Side-chain recognition between a minibinder and a bacterial integrase

The starting design is an 83-residue, four-helix minibinder. Its target is a site-specific integrase/recombinase from Gammaproteobacteria, represented by what may be a single domain.

Target sequence: MEQDLARIEQFLDALWLERNLAENTLSAYRRDLSMVVAWLRHRGKTLATAQADDLQTLLAERVEGGYKATSSARLLSAMRRFFPASVS

Starting design: SEEREKLKRVLERALKEFEKRGFKDEAMETRLLLEILKDPKKREVFYKDWNELGDGINVDEINKNFEEVFDEVEDEVEDELGQ

The two are predicted to dock like this:
């Protein structure tokens, strides 16, 4: 878990340096990706072992759970930026 | 459910608006959410659309566009449903 959180911070630092993102965007991504880490841990997985099927399952749970459309779209955007290699 | 149907209408309308404005990345993400809502077990669509993410994505712009369009569309759908 601590290693996964460190990977999130490294990703956000790189994104901040390359894109000059607003602080609220970085905070939202940190919150969303930290939730993904916790969700994966309950299923015996880490960011390194997550598969596209895991990410789709998480998204399906949130969509069916009545989260706002904006919240689900933002989560998807964060995951696609963080996980492009793990999907392909 | 009624909440699921409302979300479906919001996503469908937002998708049309993103396509009309040429917001390709927003449209792709909205379409993916809509497909997940319609059939949560349909994995093939998720894998296909995931790899089409563009390299030049402006995350702040995308989030702003999501908020602007979804807020407007949610208001329109709520008015139509009498809520």

All structures, and all judgments of whether a mutation helps, harms or preserves binding, are computed rather than measured.

The binder rests on a largely helical surface. From helices 1 and 2, its L7, L32, L33, I36 and L37 cover a nonpolar patch that includes target L59, V63, A73 and L76, while R4 and E29 form salt bridges with target E64 and R80, respectively. Helix 3 sets F46 against target L55 and L59, and W50 against target L76, M79 and R80. Helix 4 brings V59 and D60 to target L21, F66 to target A73, and F70 to target A69 and T70.

Each variant is compared with the parent sequence, the best design up to that point. Residues belong to the binder unless identified as the target's.

1. L53I alters a helix 3 leucine that lies against target R80, and G56D a loop glycine that grazes target R19. With these mutations, the binder is predicted to bind about as before, so neither is kept. I53 has no lasting contact, while D56 makes a backbone hydrogen bond to target R19. The loss and gain may offset each other.

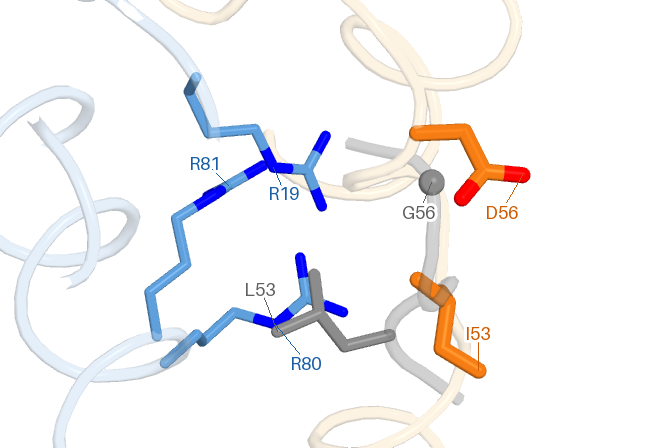
L53I and G56D with target R19, R80 and R81; old side chains are gray, new ones orange and target residues blue. Throughout, dashed lines are the polar contacts of just the one model drawn; the text goes by what most predictions agree on, which may be fewer bonds.

2. E3A changes a helix 1 residue without stable contacts, and I57F a loop residue with a backbone hydrogen bond to target R19. The predicted affinity roughly equals that of the parent sequence, which stays. A3 skims the target and F57 rests on target R81, apparently trading one loop contact for another.

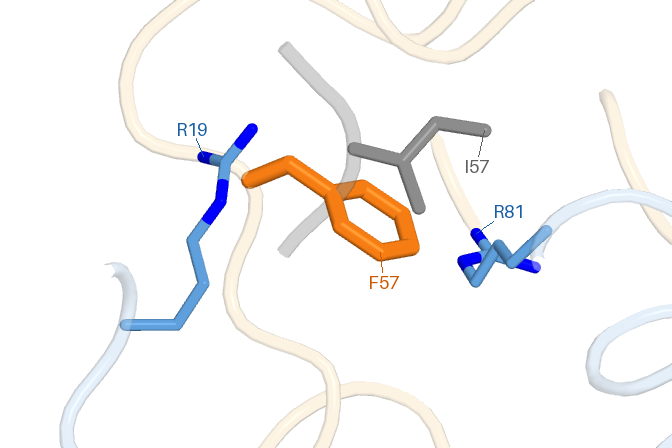
I57F with target R19 and R81.

3. E74H replaces a helix 4 glutamate that just reaches target K68 and A69. The expectation is that it leaves binding essentially unchanged, and it is not adopted. H74 finds no steady partner, suggesting that this peripheral charge contributes little.

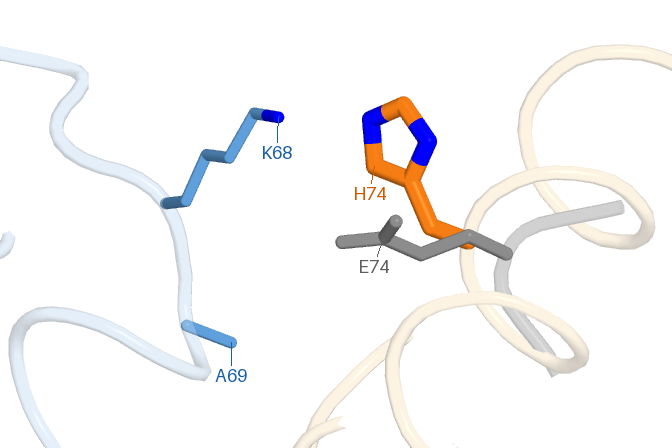
E74H with target K68 and A69.

4. F70A removes the helix 4 ring that covers target A69 and T70. The variant shows far poorer predicted binding and is discarded. No reliable bound arrangement emerges. Small target side chains probably leave a shallow surface that a ring can cover and a methyl group cannot.

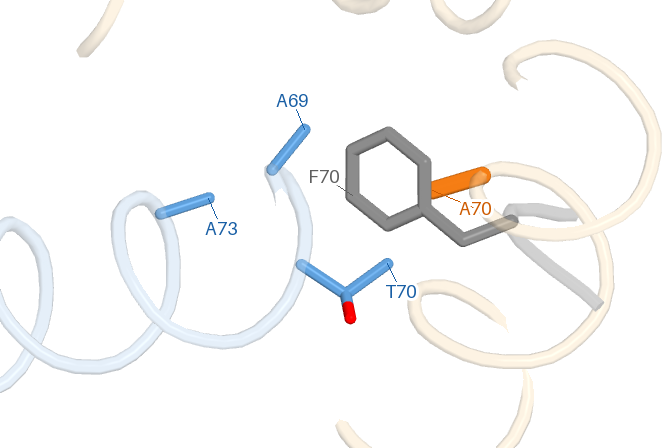
F70A with target A69, T70 and A73.

5. L33I, L53F and V59K act on three helices. L33 meets target S72, A73 and L76, L53 meets target R80, and V59 meets target L21, Y29 and R81. The computed effect is strongly unfavorable, and the parent sequence stands. The binder can no longer be placed with confidence. A lysine in a nonpolar site beside an arginine is a plausible cause, but the three effects cannot be separated.

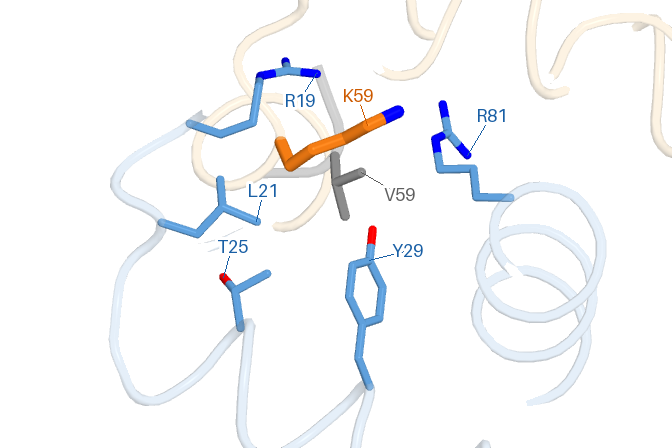
V59K with target R19, L21, T25, Y29 and R81.

6. L32F enlarges a helix 2 contact with target L76, and E67Q neutralizes a helix 4 residue that brushes target T70. When modeled, the pair appears to leave binding unaffected, and is not kept. Both residues retain their partners, so the larger ring seems to fit without adding anything.

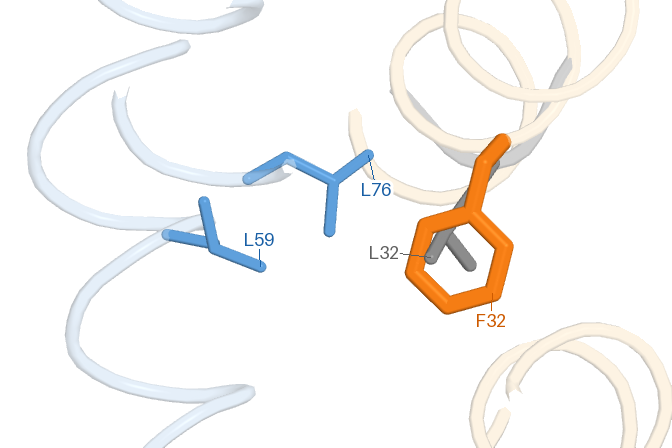
L32F with target L59 and L76.

7. I36L reshapes the helix 2 contact with target L59 and A60, while G56D and I57F alter the loop beside target R19. With all three, the binder is predicted to bind more avidly, and this variant becomes the parent sequence. L36 lies on target Q56 and L59, F57 lies on target R81, and D56 has no stable contact. Each loop mutation has appeared in a neutral variant, which points toward leucine, a better helix former than isoleucine, but the combination may be responsible.

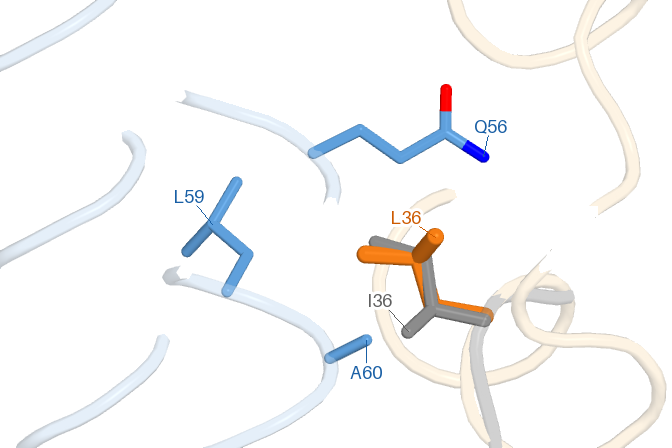
I36L with target Q56, L59 and A60.

8. L7V, L32I and E74M come together. L7 contacts target V63 and A69, L32 contacts target L76 and R80, and E74 skirts target K68 and A69. The predicted affinity trails that of the parent sequence, which is retained. V7 scarcely reaches target V63, I32 keeps only target L76, M74 has no steady partner, and R4 loses its salt bridge. Leucine's reach probably suits this patch better than β-branching does, although no mutation is isolated.

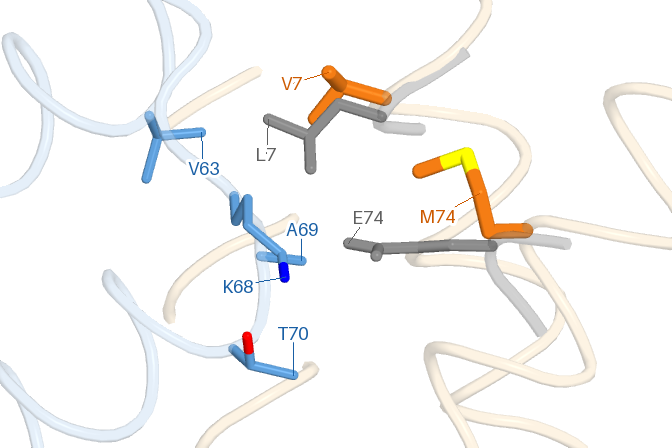
L7V and E74M with target V63, K68, A69 and T70.

9. L37Q changes a helix 2 contact with target V63, D49E a helix 3 residue with a backbone hydrogen bond to target R80, and F57Y the ring on target R81. Binding is expected to stay much the same, and none is carried forward. Q37 still meets target V63, but E49 and Y57 make only glancing contacts. A new salt bridge from D56 to target R19 may compensate.

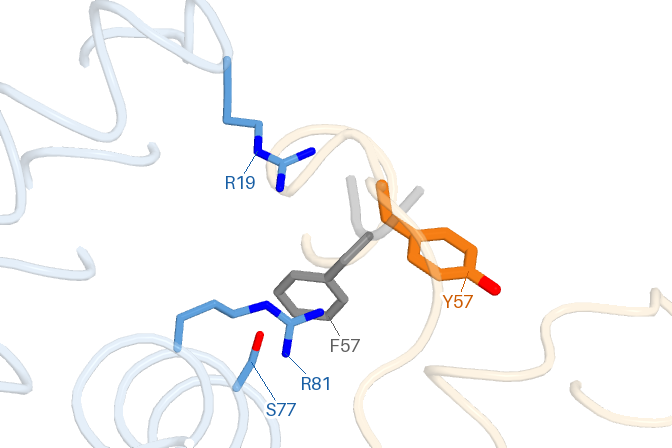
F57Y with target R19, S77 and R81.

10. N51V replaces a helix 3 asparagine that touches target A85. The variant shows poorer predicted binding and is set aside. V51 makes no lasting contact, and E29, L32 and W50 each lose some packing. Valine, a modest helix former, may disturb how helix 3 is seated.

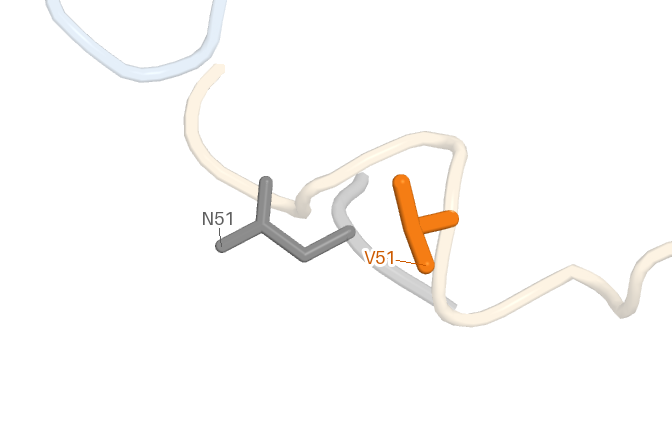
N51V, with the old binder laid onto the new pose and no target residue near enough to draw.

11. E29T and V59A shorten two side chains. E29 lies against target L76 and S77 and pairs with target R80, while V59 meets target L21, T25 and Y29. The computed effect is favorable, and both enter the parent sequence. T29 contacts target A73 and L76, A59 keeps target L21 and Y29, and D55 and F57 gain backbone hydrogen bonds to target R81. Less bulk at either site may let the loop settle closer, outweighing the lost salt bridge.

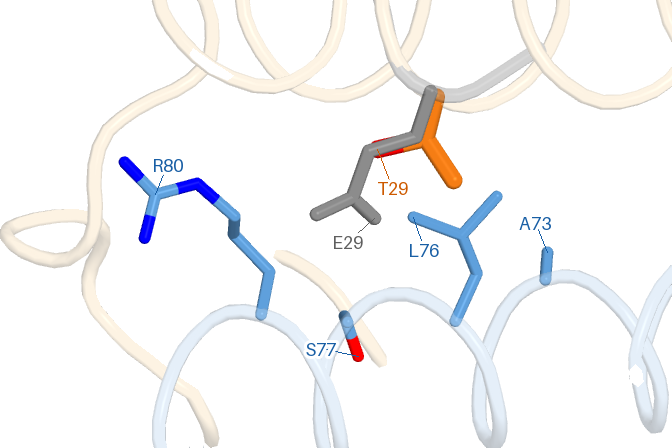
E29T with target A73, L76, S77 and R80.

12. W50M replaces the helix 3 tryptophan lodged among target L76, M79, R80 and F83. In the model it appears to impair binding, so tryptophan stays. M50 holds no steady contact, and D55 and F57 lose some of theirs. A flexible thioether probably cannot fill the space occupied by a broad, rigid indole.

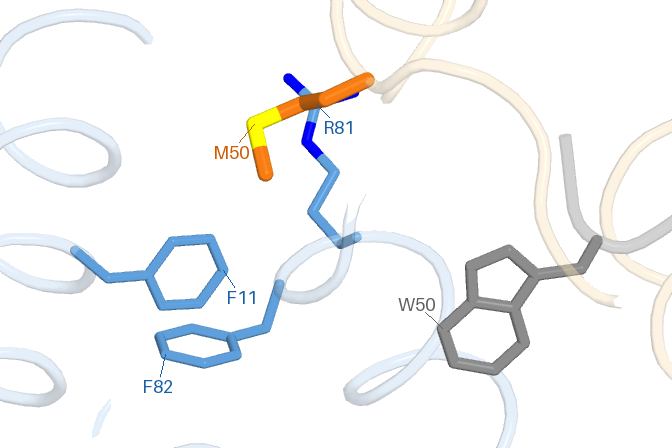
W50M with target F11, R81 and F82, the old binder laid onto the new pose.

13. F66T removes the helix 4 ring lying on target A73 and R74. With this mutation, the binder is predicted to bind far less avidly, and the variant is dropped. T66 only grazes target T70 and A73, while F57 and N63 lose contacts. The ring seems both to cover the target helix and to position its neighbors.

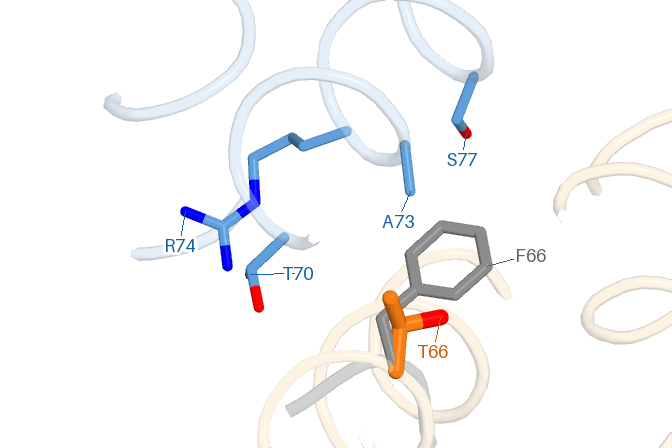
F66T with target T70, A73, R74 and S77.

14. Y47L replaces a helix 3 tyrosine resting on target A52. The predicted affinity exceeds that of the parent sequence, and the mutation is carried forward. L47 hardly touches target A52, so the contacts do not explain the gain. Leucine's greater helix propensity may contribute.

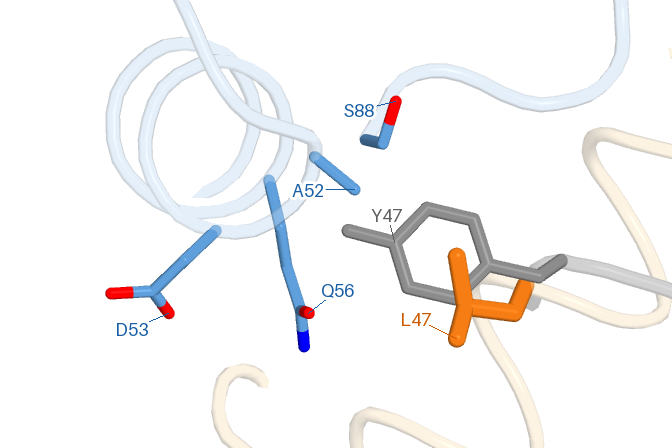
Y47L with target A52, D53, Q56 and S88.

15. F66W enlarges the ring on target A73 and R74. The expectation is that it weakens binding, and phenylalanine remains. W66 keeps both partners and adds target S77, but N63 loses target R74 and F70 loses target A73. Taken with F66T, this suggests a site that needs filling yet is crowded by an indole.

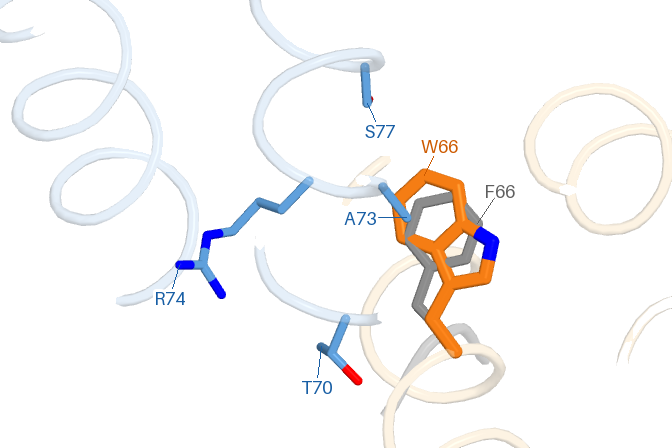
F66W with target T70, A73, R74 and S77.

16. L53D puts a carboxylate where leucine now contacts target L76 and R80. The variant shows much poorer predicted binding and is rejected. Despite the opposite charges, D53 scarcely meets target R80, and the adjoining loop's contacts rearrange. Isoleucine loses contact without a net penalty in variant 1, so the likely cost here is desolvating a charge or destabilizing helix 3.

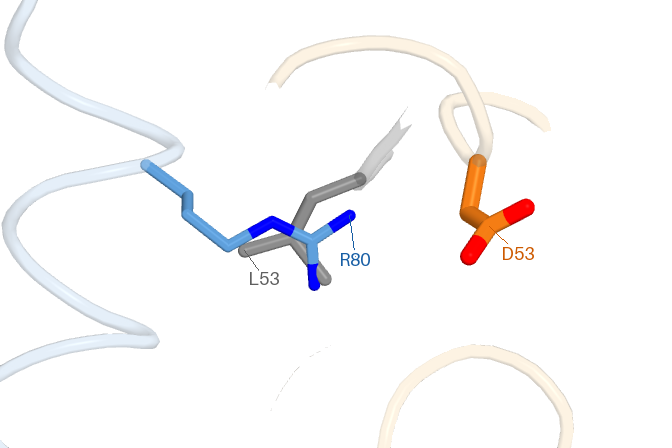
L53D with target R80, the old binder laid onto the new pose.

17. N63Q lengthens a helix 4 amide that lies against target R74. The computed effect is negligible, and the parent sequence is unchanged. Q63 keeps that contact while F66 loses it, so the extra methylene seems only to redistribute packing.

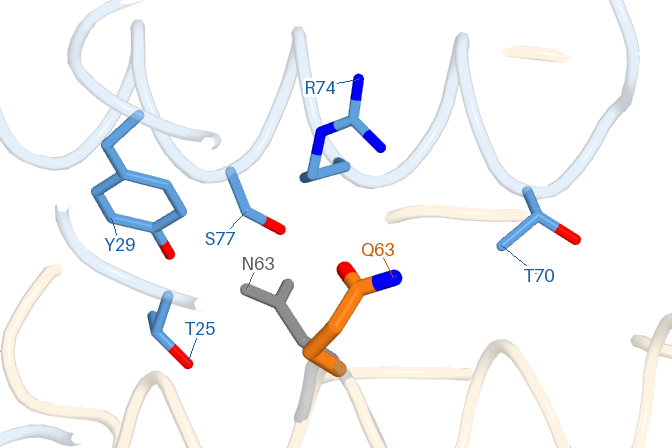
N63Q with target T25, Y29, T70, R74 and S77.

18. R43K, W50M and N63M are combined. R43 in helix 3 forms a salt bridge with target D53, W50 sits in a pocket that includes target L55, L76, M79 and F83, and N63 meets target R74. As modeled, the set appears to impair binding severely, and it is not kept. K43 loses the salt bridge and M50 disengages, although M63 adds target T25 and A28. W50M is unfavorable alone and probably accounts for part of the decline; the broken ion pair may add to it.

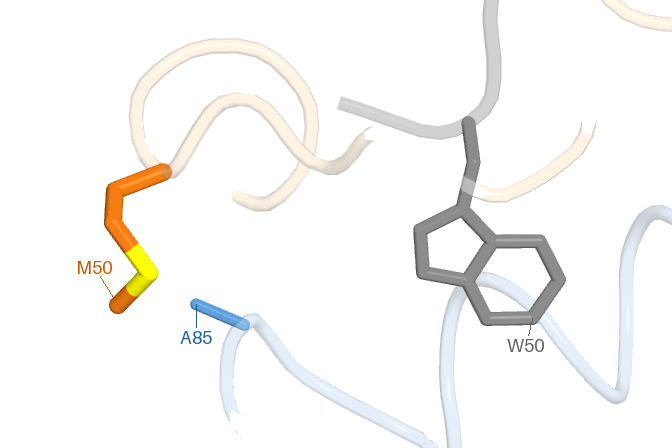
W50M with target A85, the old binder laid onto the new pose.

19. T29A trims the helix 2 threonine that contacts target A73 and L76. With alanine, the binder is predicted to bind more avidly, and the mutation is kept. A29 only brushes target L76, but G54 gains a backbone hydrogen bond to target R80, F57 packs against that arginine, and N63 hydrogen-bonds to target S77. A small, helix-favoring residue probably lets the surrounding surfaces close together.

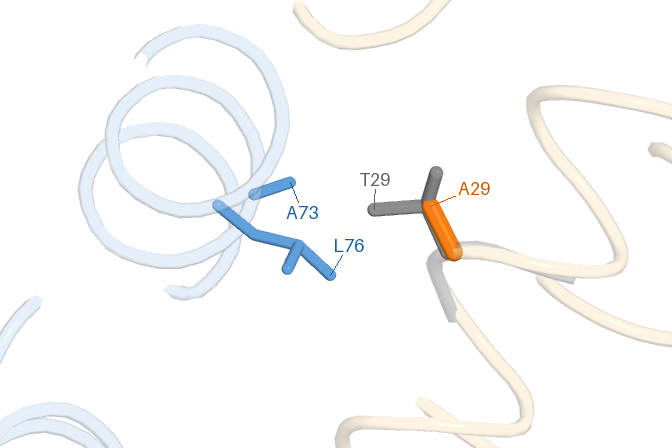
T29A with target A73 and L76.

Variant 19 is the best design overall. It carries E29A (by way of threonine), I36L, Y47L, G56D, I57F and V59A, and is predicted to bind far better than the starting design, through a confidently modeled interface.

Final design: SEEREKLKRVLERALKEFEKRGFKDEAMATRLLLELLKDPKKREVFLKDWNELGDDFNADEINKNFEEVFDEVEDEVEDELGQ

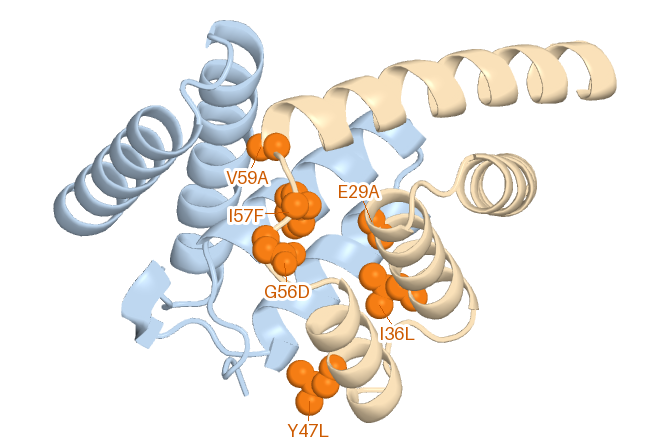
The final complex, with the target pale blue, the binder pale orange and side chains that differ from the start as orange spheres.

Against this target, the predictions favor three aromatic anchors: tryptophan at 50 in the pocket around target L76, M79 and F83, and phenylalanines at 66 and 70 along the target helix from A69 to R74. Leucines at 7, 32, 33 and 36 appear to suit the adjoining nonpolar patch, although that evidence comes from combined mutations. Position 53 favors an aliphatic side chain, even beside target R80.

Around these anchors, the predictions favor alanine at 29, leucine at 47 and asparagine at 51. Phenylalanine at 57 and alanine at 59 belong to favorable combinations, and the loop from 54 to 57 ends up holding target R80 and R81 through packing and backbone hydrogen bonds. The changes to avoid are shrinking any aromatic anchor, enlarging 66 to tryptophan, and placing aspartate at 53 or valine at 51. Lysine at 43 or 59 is also suspect, though neither is examined alone.